Engineer: The target is a winged helix-turn-helix transcriptional regulator from Actinomycetes, and the design is a 90-residue minibinder.

Target sequence: MSGLSTAVRVRILAHLLDSPATVTELTQDLGLSQAAVSNHLRILRHLNLAKGTREGKNVVYSLPDNHVRTMISEIFEHIQHEDDDFQ

Starting design: SEEEKIKELMKEIEKKAKSERYRRLLEAFKEMAKIIQKYEEEFEEEKEEEEEGKEEEEEEEEEEELIRDMYELLFDLLMIFLKIVNSDNQ

Here is the predicted structure of the unmutated complex.
Amino acid sequence: MSGLSTAVRVRILAHLLDSPATVTELTQDLGLSQAAVSNHLRILRHLNLAKGTREGKNVVYSLPDNHVRTMISEIFEHIQHEDDDFQ
Amino acid sequence: SEEEKIKELMKEIEKKAKSERYRRLLEAFKEMAKIIQKYEEEFEEEKEEEEEGKEEEEEEEEEEELIRDMYELLFDLLMIFLKIVNSDNQ
């Protein structure tokens, strides 16, 4: 039930770890509708895992602070560490 | 309950997490659980004060779904973390 939703939210967080993004950029990256991406972002915002900032006509999403960035980075660093050994 | 499932999962991870890095990550997840619990408590207090109106009933359903979605994400992230911890113990 939730496996696909979790994968999408994790992919959103991975994208935001690399760079801030608009909903349009996330929909292009994930291949999902704008409504679906916006709903996932709402959940991430309430958990303080994402923050929206208005830049002109668009809202740009990013990780809200270094504490969250460190938390997400440690999850993905562990995965990347094992992949680096693979090379 | 969802909260009980999360507590049991955290207990299992804590038992298996052997590095300071994993223990720090577990503490971050515990903080996330506190955020959800605080939000849930505030919602329950607000609901008790407002017992009338169908319009509030729809708003309550949306908040209950949001709280459920937040617990679901926490649970799913902890399942990923457990897989990582289990992989390292091999």

How does the binder sit?

Analyst: All structures and binding effects here are computed, not measured. The binder engages through its second and third helices. On helix 2, L25, F29 and M32 gather around target M71, M32 also reaches target L47 and L49, and I36 and Y39 meet target L47 and H46 respectively. On helix 3, L66, D69, M70 and L73 cover the target's I43, H46 and L47 patch, D76 hydrogen-bonds to target T6, and I84 rests against target H78. This is our template, the running best against which each step is compared.

Engineer: What does D69A on helix 3 do?

Analyst: It is expected to bind about as well, so the template stays. Alanine touches target I43 as aspartate does, suggesting that the carboxylate adds little beside this hydrophobic residue.

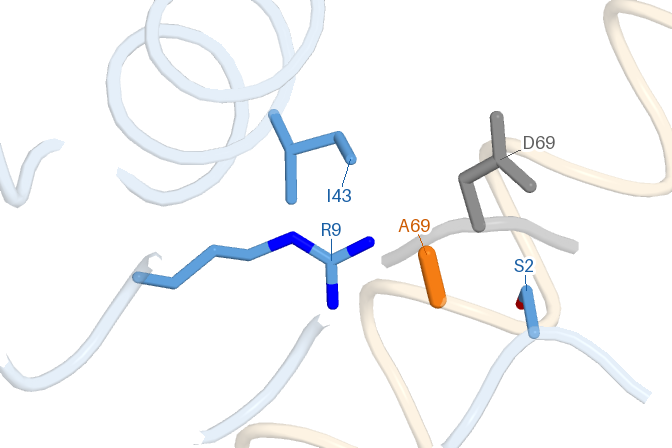
D69A near target S2, R9 and I43, with the old side chain gray, the new one orange and target residues blue. Here and below, any dashes link polar atoms that lie close in one sampled model; the discussion ignores those that don't recur across predictions.

Engineer: And D69F/E72R, on the same helix?

Analyst: That is expected to be a much weaker binder and is dropped. In the template, D69 lies against target I43 and E72 against target S2. The variant cannot be placed reliably, so its contacts are unknown. Added bulk or a positive charge near target R9 might interfere, but the substitutions cannot be separated here.

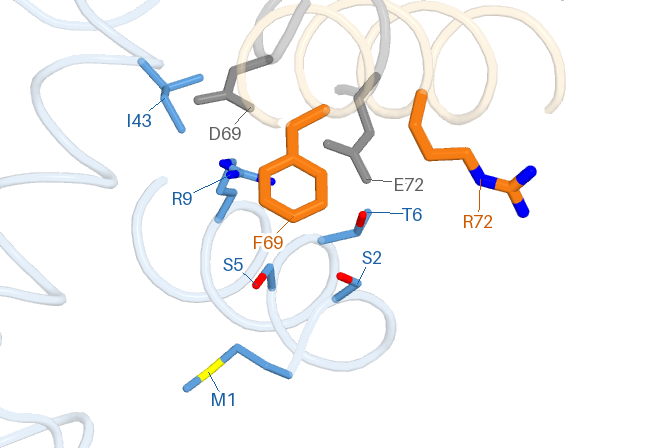
D69F/E72R with target M1, S2, S5, T6, R9 and I43.

Engineer: What about D88K, at the end of helix 3?

Analyst: Predicted binding is essentially unchanged, and D88 stays. Neither side chain makes lasting contact with the target, which probably explains why reversing the charge matters so little.

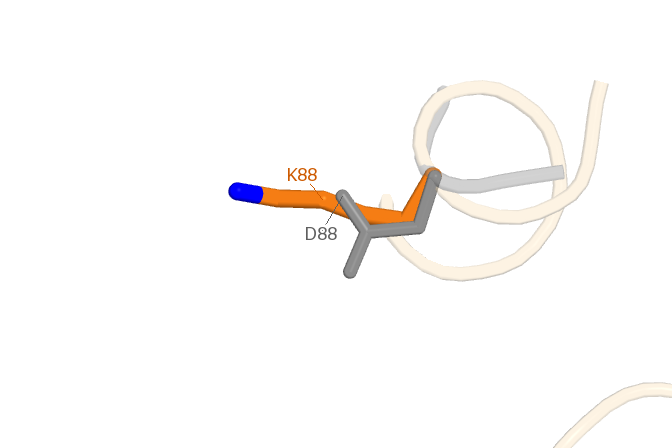
D88K, with the old binder laid onto the new pose and no target residue close enough to draw.

Engineer: What happens with D69Y alone?

Analyst: A weaker binder is expected, so it is set aside. Where aspartate sits against target I43, tyrosine leaves the complex without a dependable pose. It seems to suit this particular template poorly, though there are no contacts to show why.

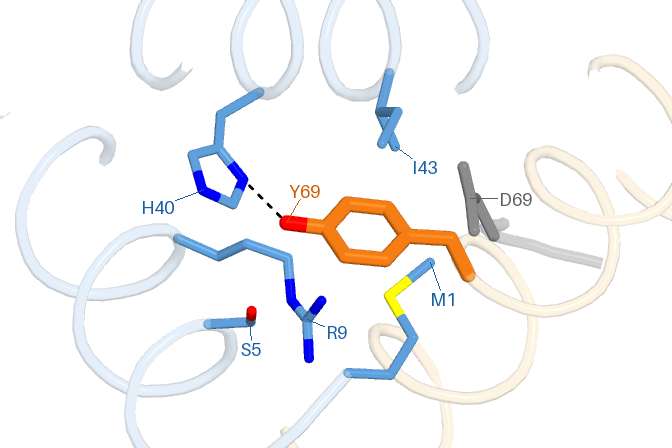
D69Y among target M1, S5, R9, H40 and I43.

Engineer: How does E62D/L73T on helix 3 fare?

Analyst: This is expected to be a stronger binder, and it becomes the template. Binder position 62 has no stable contact before or after. L73 leans on target R9 and L47, whereas threonine keeps the L47 contact and hydrogen-bonds to R9. Having both a methyl and a hydroxyl plausibly suits this boundary between nonpolar and charged surface, although the step does not isolate L73T.

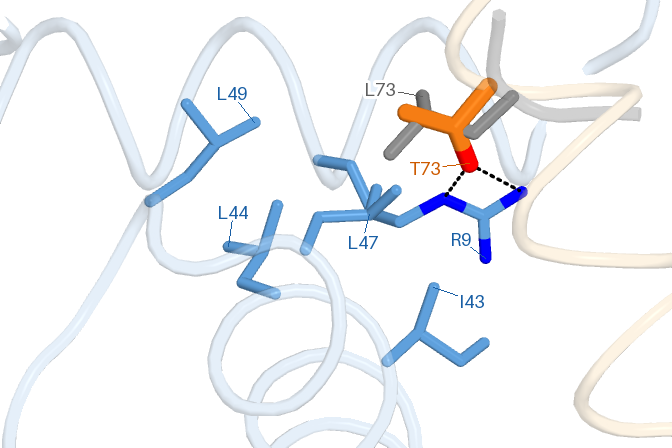
L73T beside target R9, I43, L44, L47 and L49.

Engineer: On helix 2, what comes of R24M/L25I/A28E?

Analyst: The variant is expected to be a stronger binder, and all three substitutions carry forward. Position 24 holds no steady contact either way. Isoleucine at 25 keeps leucine's contact with target M71 and adds E74, while position 28 moves from target M71 to H67. Elsewhere, binder R21 loses its packing against target E74, and binder F29 against target I75. The helix may fit better overall, but no single substitution can take the credit.

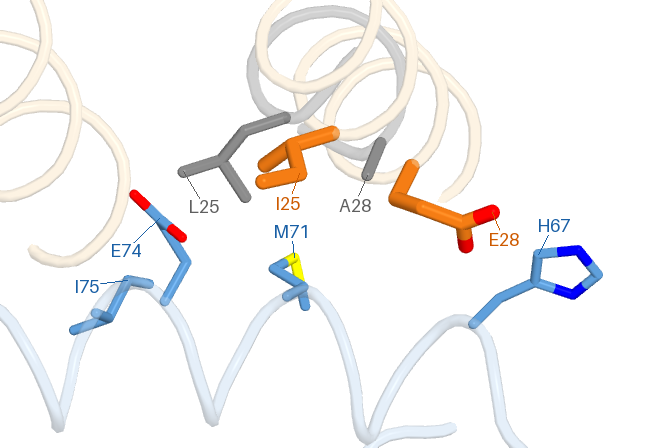
L25I/A28E with target H67, M71, E74 and I75.

Engineer: What about I36M/D69Y/E72M?

Analyst: It is expected to be a comparable binder, leaving the template as it is. Methionine at 36 only grazes target L47, which isoleucine packs against. Y69 keeps the contact with target I43, and position 72 trades a faint touch on target R9 for one on T6. The cost of tyrosine at 69 therefore seems to depend on the surrounding sequence.

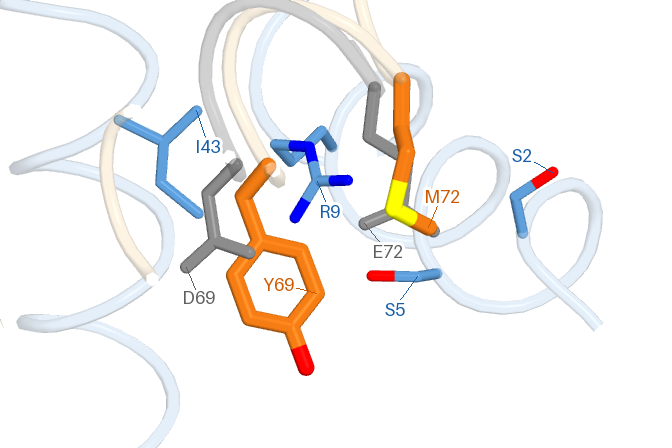
D69Y/E72M near target S2, S5, R9 and I43.

Engineer: And R21S/I25S/D76H?

Analyst: A far weaker binder is expected, and none of these is kept. In the template, R21 forms a salt bridge with target E74, I25 sits against target M71 and E74, and D76 meets target T6. The variant has no trustworthy pose. Removing a charge pair and a hydrophobic side chain on helix 2 while altering a contact on helix 3 may be too much at once.

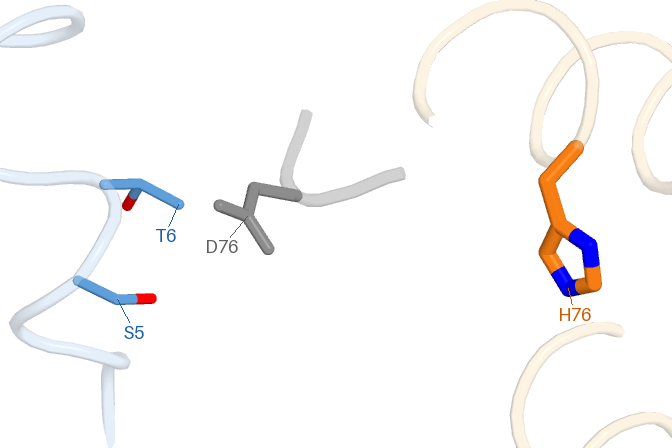
D76H beside target S5 and T6, with the variant laid onto the earlier design's pose.

Engineer: What does I36L do on helix 2?

Analyst: It is expected to make a stronger binder and joins the template. Isoleucine touches target L47, yet leucine has no persistent target contact. Elsewhere, binder R21 regains its packing against target E74, and binder E72 gains a salt bridge with target R9. Leucine's different branching may let the helices settle differently, but the local contacts do not explain the gain.

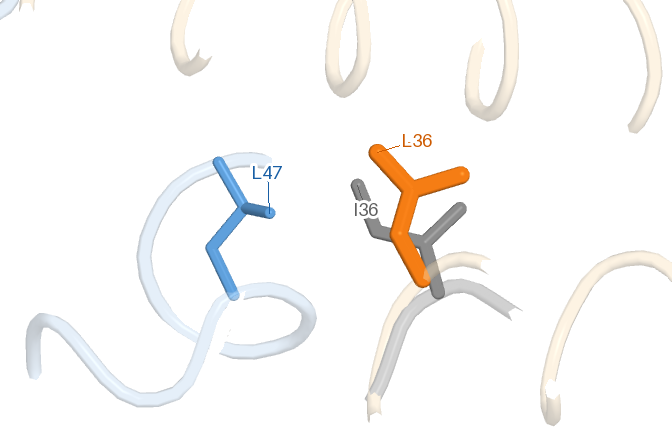
I36L next to target L47.

Engineer: How about S87K, near the end of helix 3?

Analyst: That is expected to be a stronger binder, so K87 is carried forward. Serine makes no lasting contact, while lysine lies along target E82 and forms a salt bridge with it. Binder K83 also gains a salt bridge with target D85. A long, positive side chain appears well matched to this acidic stretch.

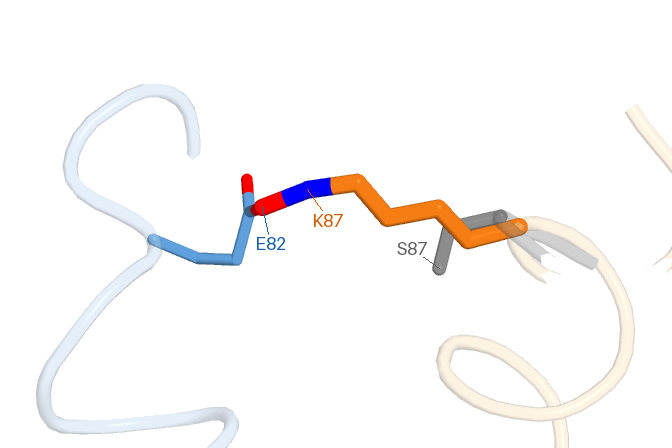
S87K beside target E82.

Engineer: What follows from E49A/E64K?

Analyst: Binding is expected to stay about level, and the template holds. Position 49 on helix 2 and position 64 on helix 3 have no steady target partner in either form. Binder R21 loses contact with target T70, and binder K83 its bridge to target D85, without evident cost.

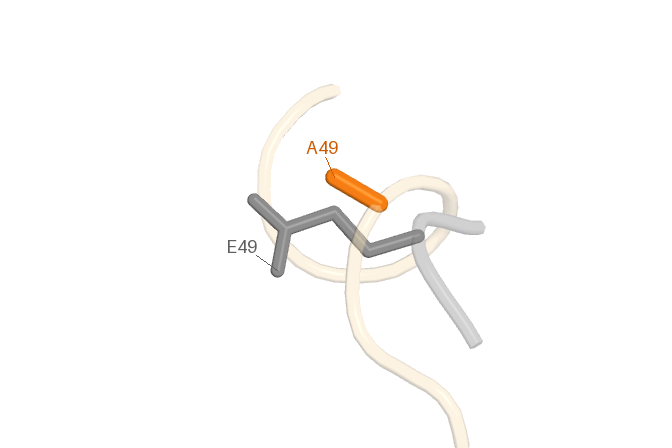
E49A, with no target residue near enough to draw.

Engineer: And E28Y/F29H on helix 2?

Analyst: This pair is expected to give a much weaker binder and is discarded. E28 contacts target V68 and M71, close to the like-charged D65. Tyrosine keeps that packing, adds target H67 and hydrogen-bonds to the backbone of target N48. Histidine at 29 still meets target M71. Binder E72 gains a hydrogen bond to target S2, but binder L77 and K83 lose target I75 and D85 respectively. A polar histidine may serve this hydrophobic patch worse than phenylalanine, though the tyrosine could also be responsible.

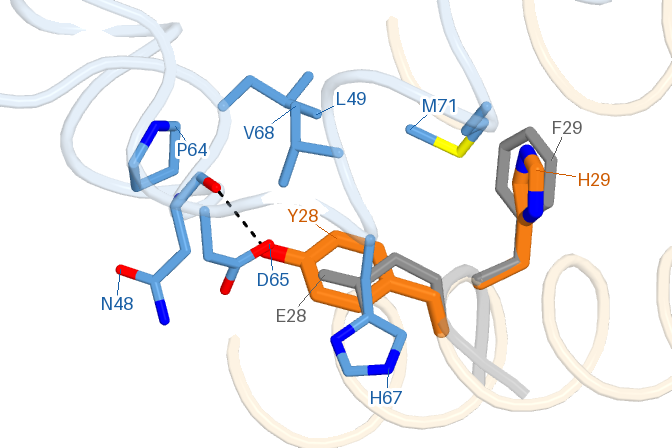
E28Y/F29H with target N48, L49, P64, D65, H67, V68 and M71.

Engineer: What does E20P do?

Analyst: No real change in binding is predicted, so E20 remains. Neither residue engages the target steadily. Binder M24 picks up target T70, and binder K83 lets go of target D85. Proline often disrupts helices, but is probably tolerated here because it sits near the start of helix 2.

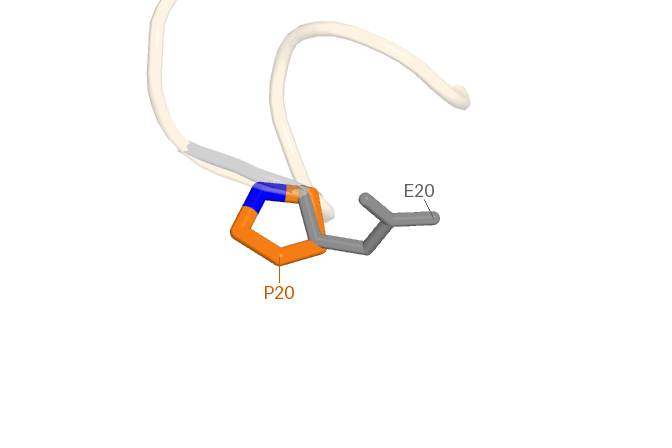
E20P, with no target residue within drawing distance.

Engineer: How does M10L/R21T compare?

Analyst: It is expected to be a similar binder and is not adopted. Position 10 on helix 1 stays out of the interface. Threonine at 21 only brushes target T70 and E74, giving up arginine's packing and its E74 salt bridge. Binder M24 gains contact with target T70, while binder K87 stops packing against target E82. The R21 bridge thus looks dispensable in this setting.

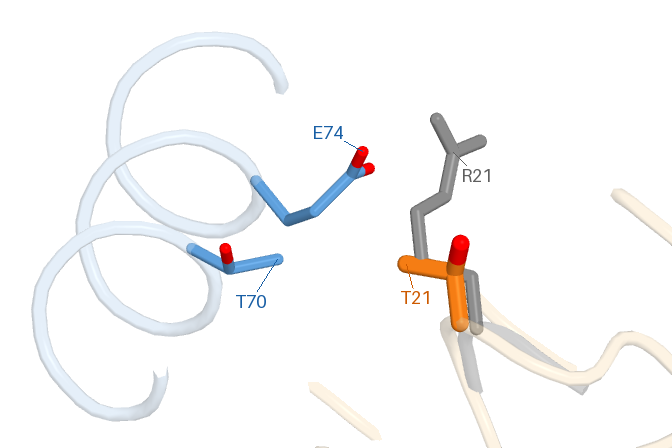
R21T near target T70 and E74.

Engineer: What about F29L/Y39A, both on helix 2?

Analyst: A much weaker binder is expected, so the template stands. Leucine at 29 still touches target M71, but alanine at 39 loses tyrosine's contact with target H46. Binder E28 shifts from target V68 to H67, and binder I80 gains target I79. Binder L66 loses target R42, and binder E72 its bridge to target R9. Either aromatic ring may be supplying packing that a smaller side chain cannot.

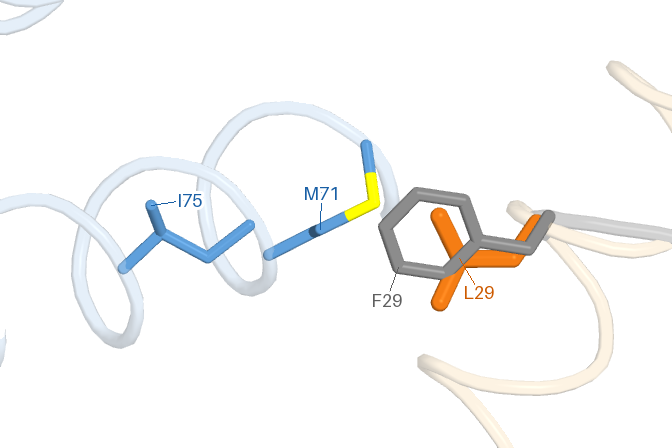
F29L beside target M71 and I75.

Engineer: And L9V/F29L/M79E?

Analyst: This is expected to be a far weaker binder and is not kept. Position 29 retains target M71, while binder positions 9 and 79, on helices 1 and 3, have no stable target contact before or after. Binder R21, I35 and K83 lose target T70, N48 and D85 respectively. Every variant replacing F29 fares badly, which points to that ring, but each carries other substitutions, and these might disturb the binder's own fold.

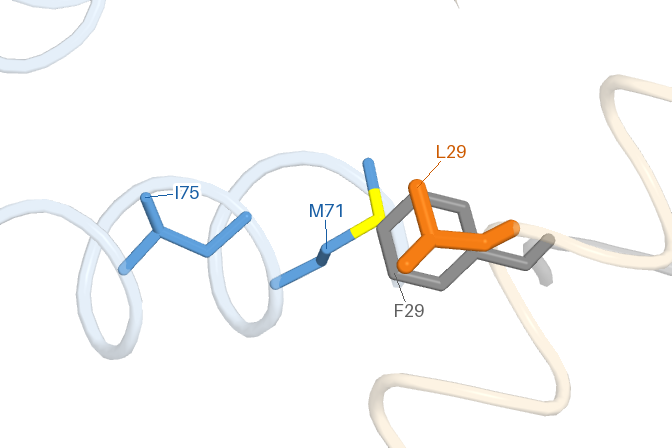
F29L with target M71 and I75.

Engineer: Which design comes out best overall?

Analyst: The one carrying R24M/L25I/A28E/I36L/E62D/L73T/S87K. It is expected to be a much stronger binder than the starting design, and its interface is predicted with confidence.

Final design: SEEEKIKELMKEIEKKAKSERYRMILEEFKEMAKILQKYEEEFEEEKEEEEEGKEEEEEEEDEEELIRDMYETLFDLLMIFLKIVNKDNQ

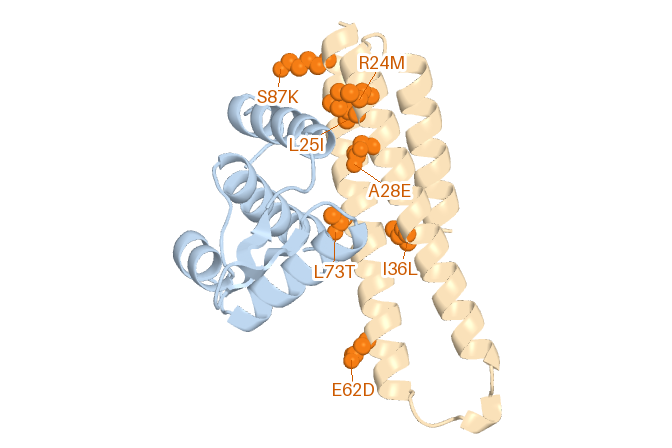
The whole final complex, with the target pale blue, the binder pale orange and side chains that differ from the start as orange spheres.

Engineer: So what does this target want from a binder?

Analyst: The predictions favor a hydrophobic center with matched polar edges. Binder I25, F29 and M32 surround target M71; binder M32, Y39, L66 and M70 cover the target's I43, H46 and L47 patch; and binder L77, I80 and I84 meet target I75. Leucine is preferred at binder position 36, apparently indirectly.

At the edges, they favor lysine at 87 opposite target E82 and probably threonine at 73 beside target R9. Binder E63 and E72 pair with target R42 and R9, and binder D76 hydrogen-bonds to target T6. Charge changes away from the interface offer little. Alanine suffices at binder position 69, while aromatics there are a context-dependent risk. The predictions argue against replacing F29, shrinking Y39, or stripping I25 and D76 of their contacts, though each of those warnings rests on combined substitutions.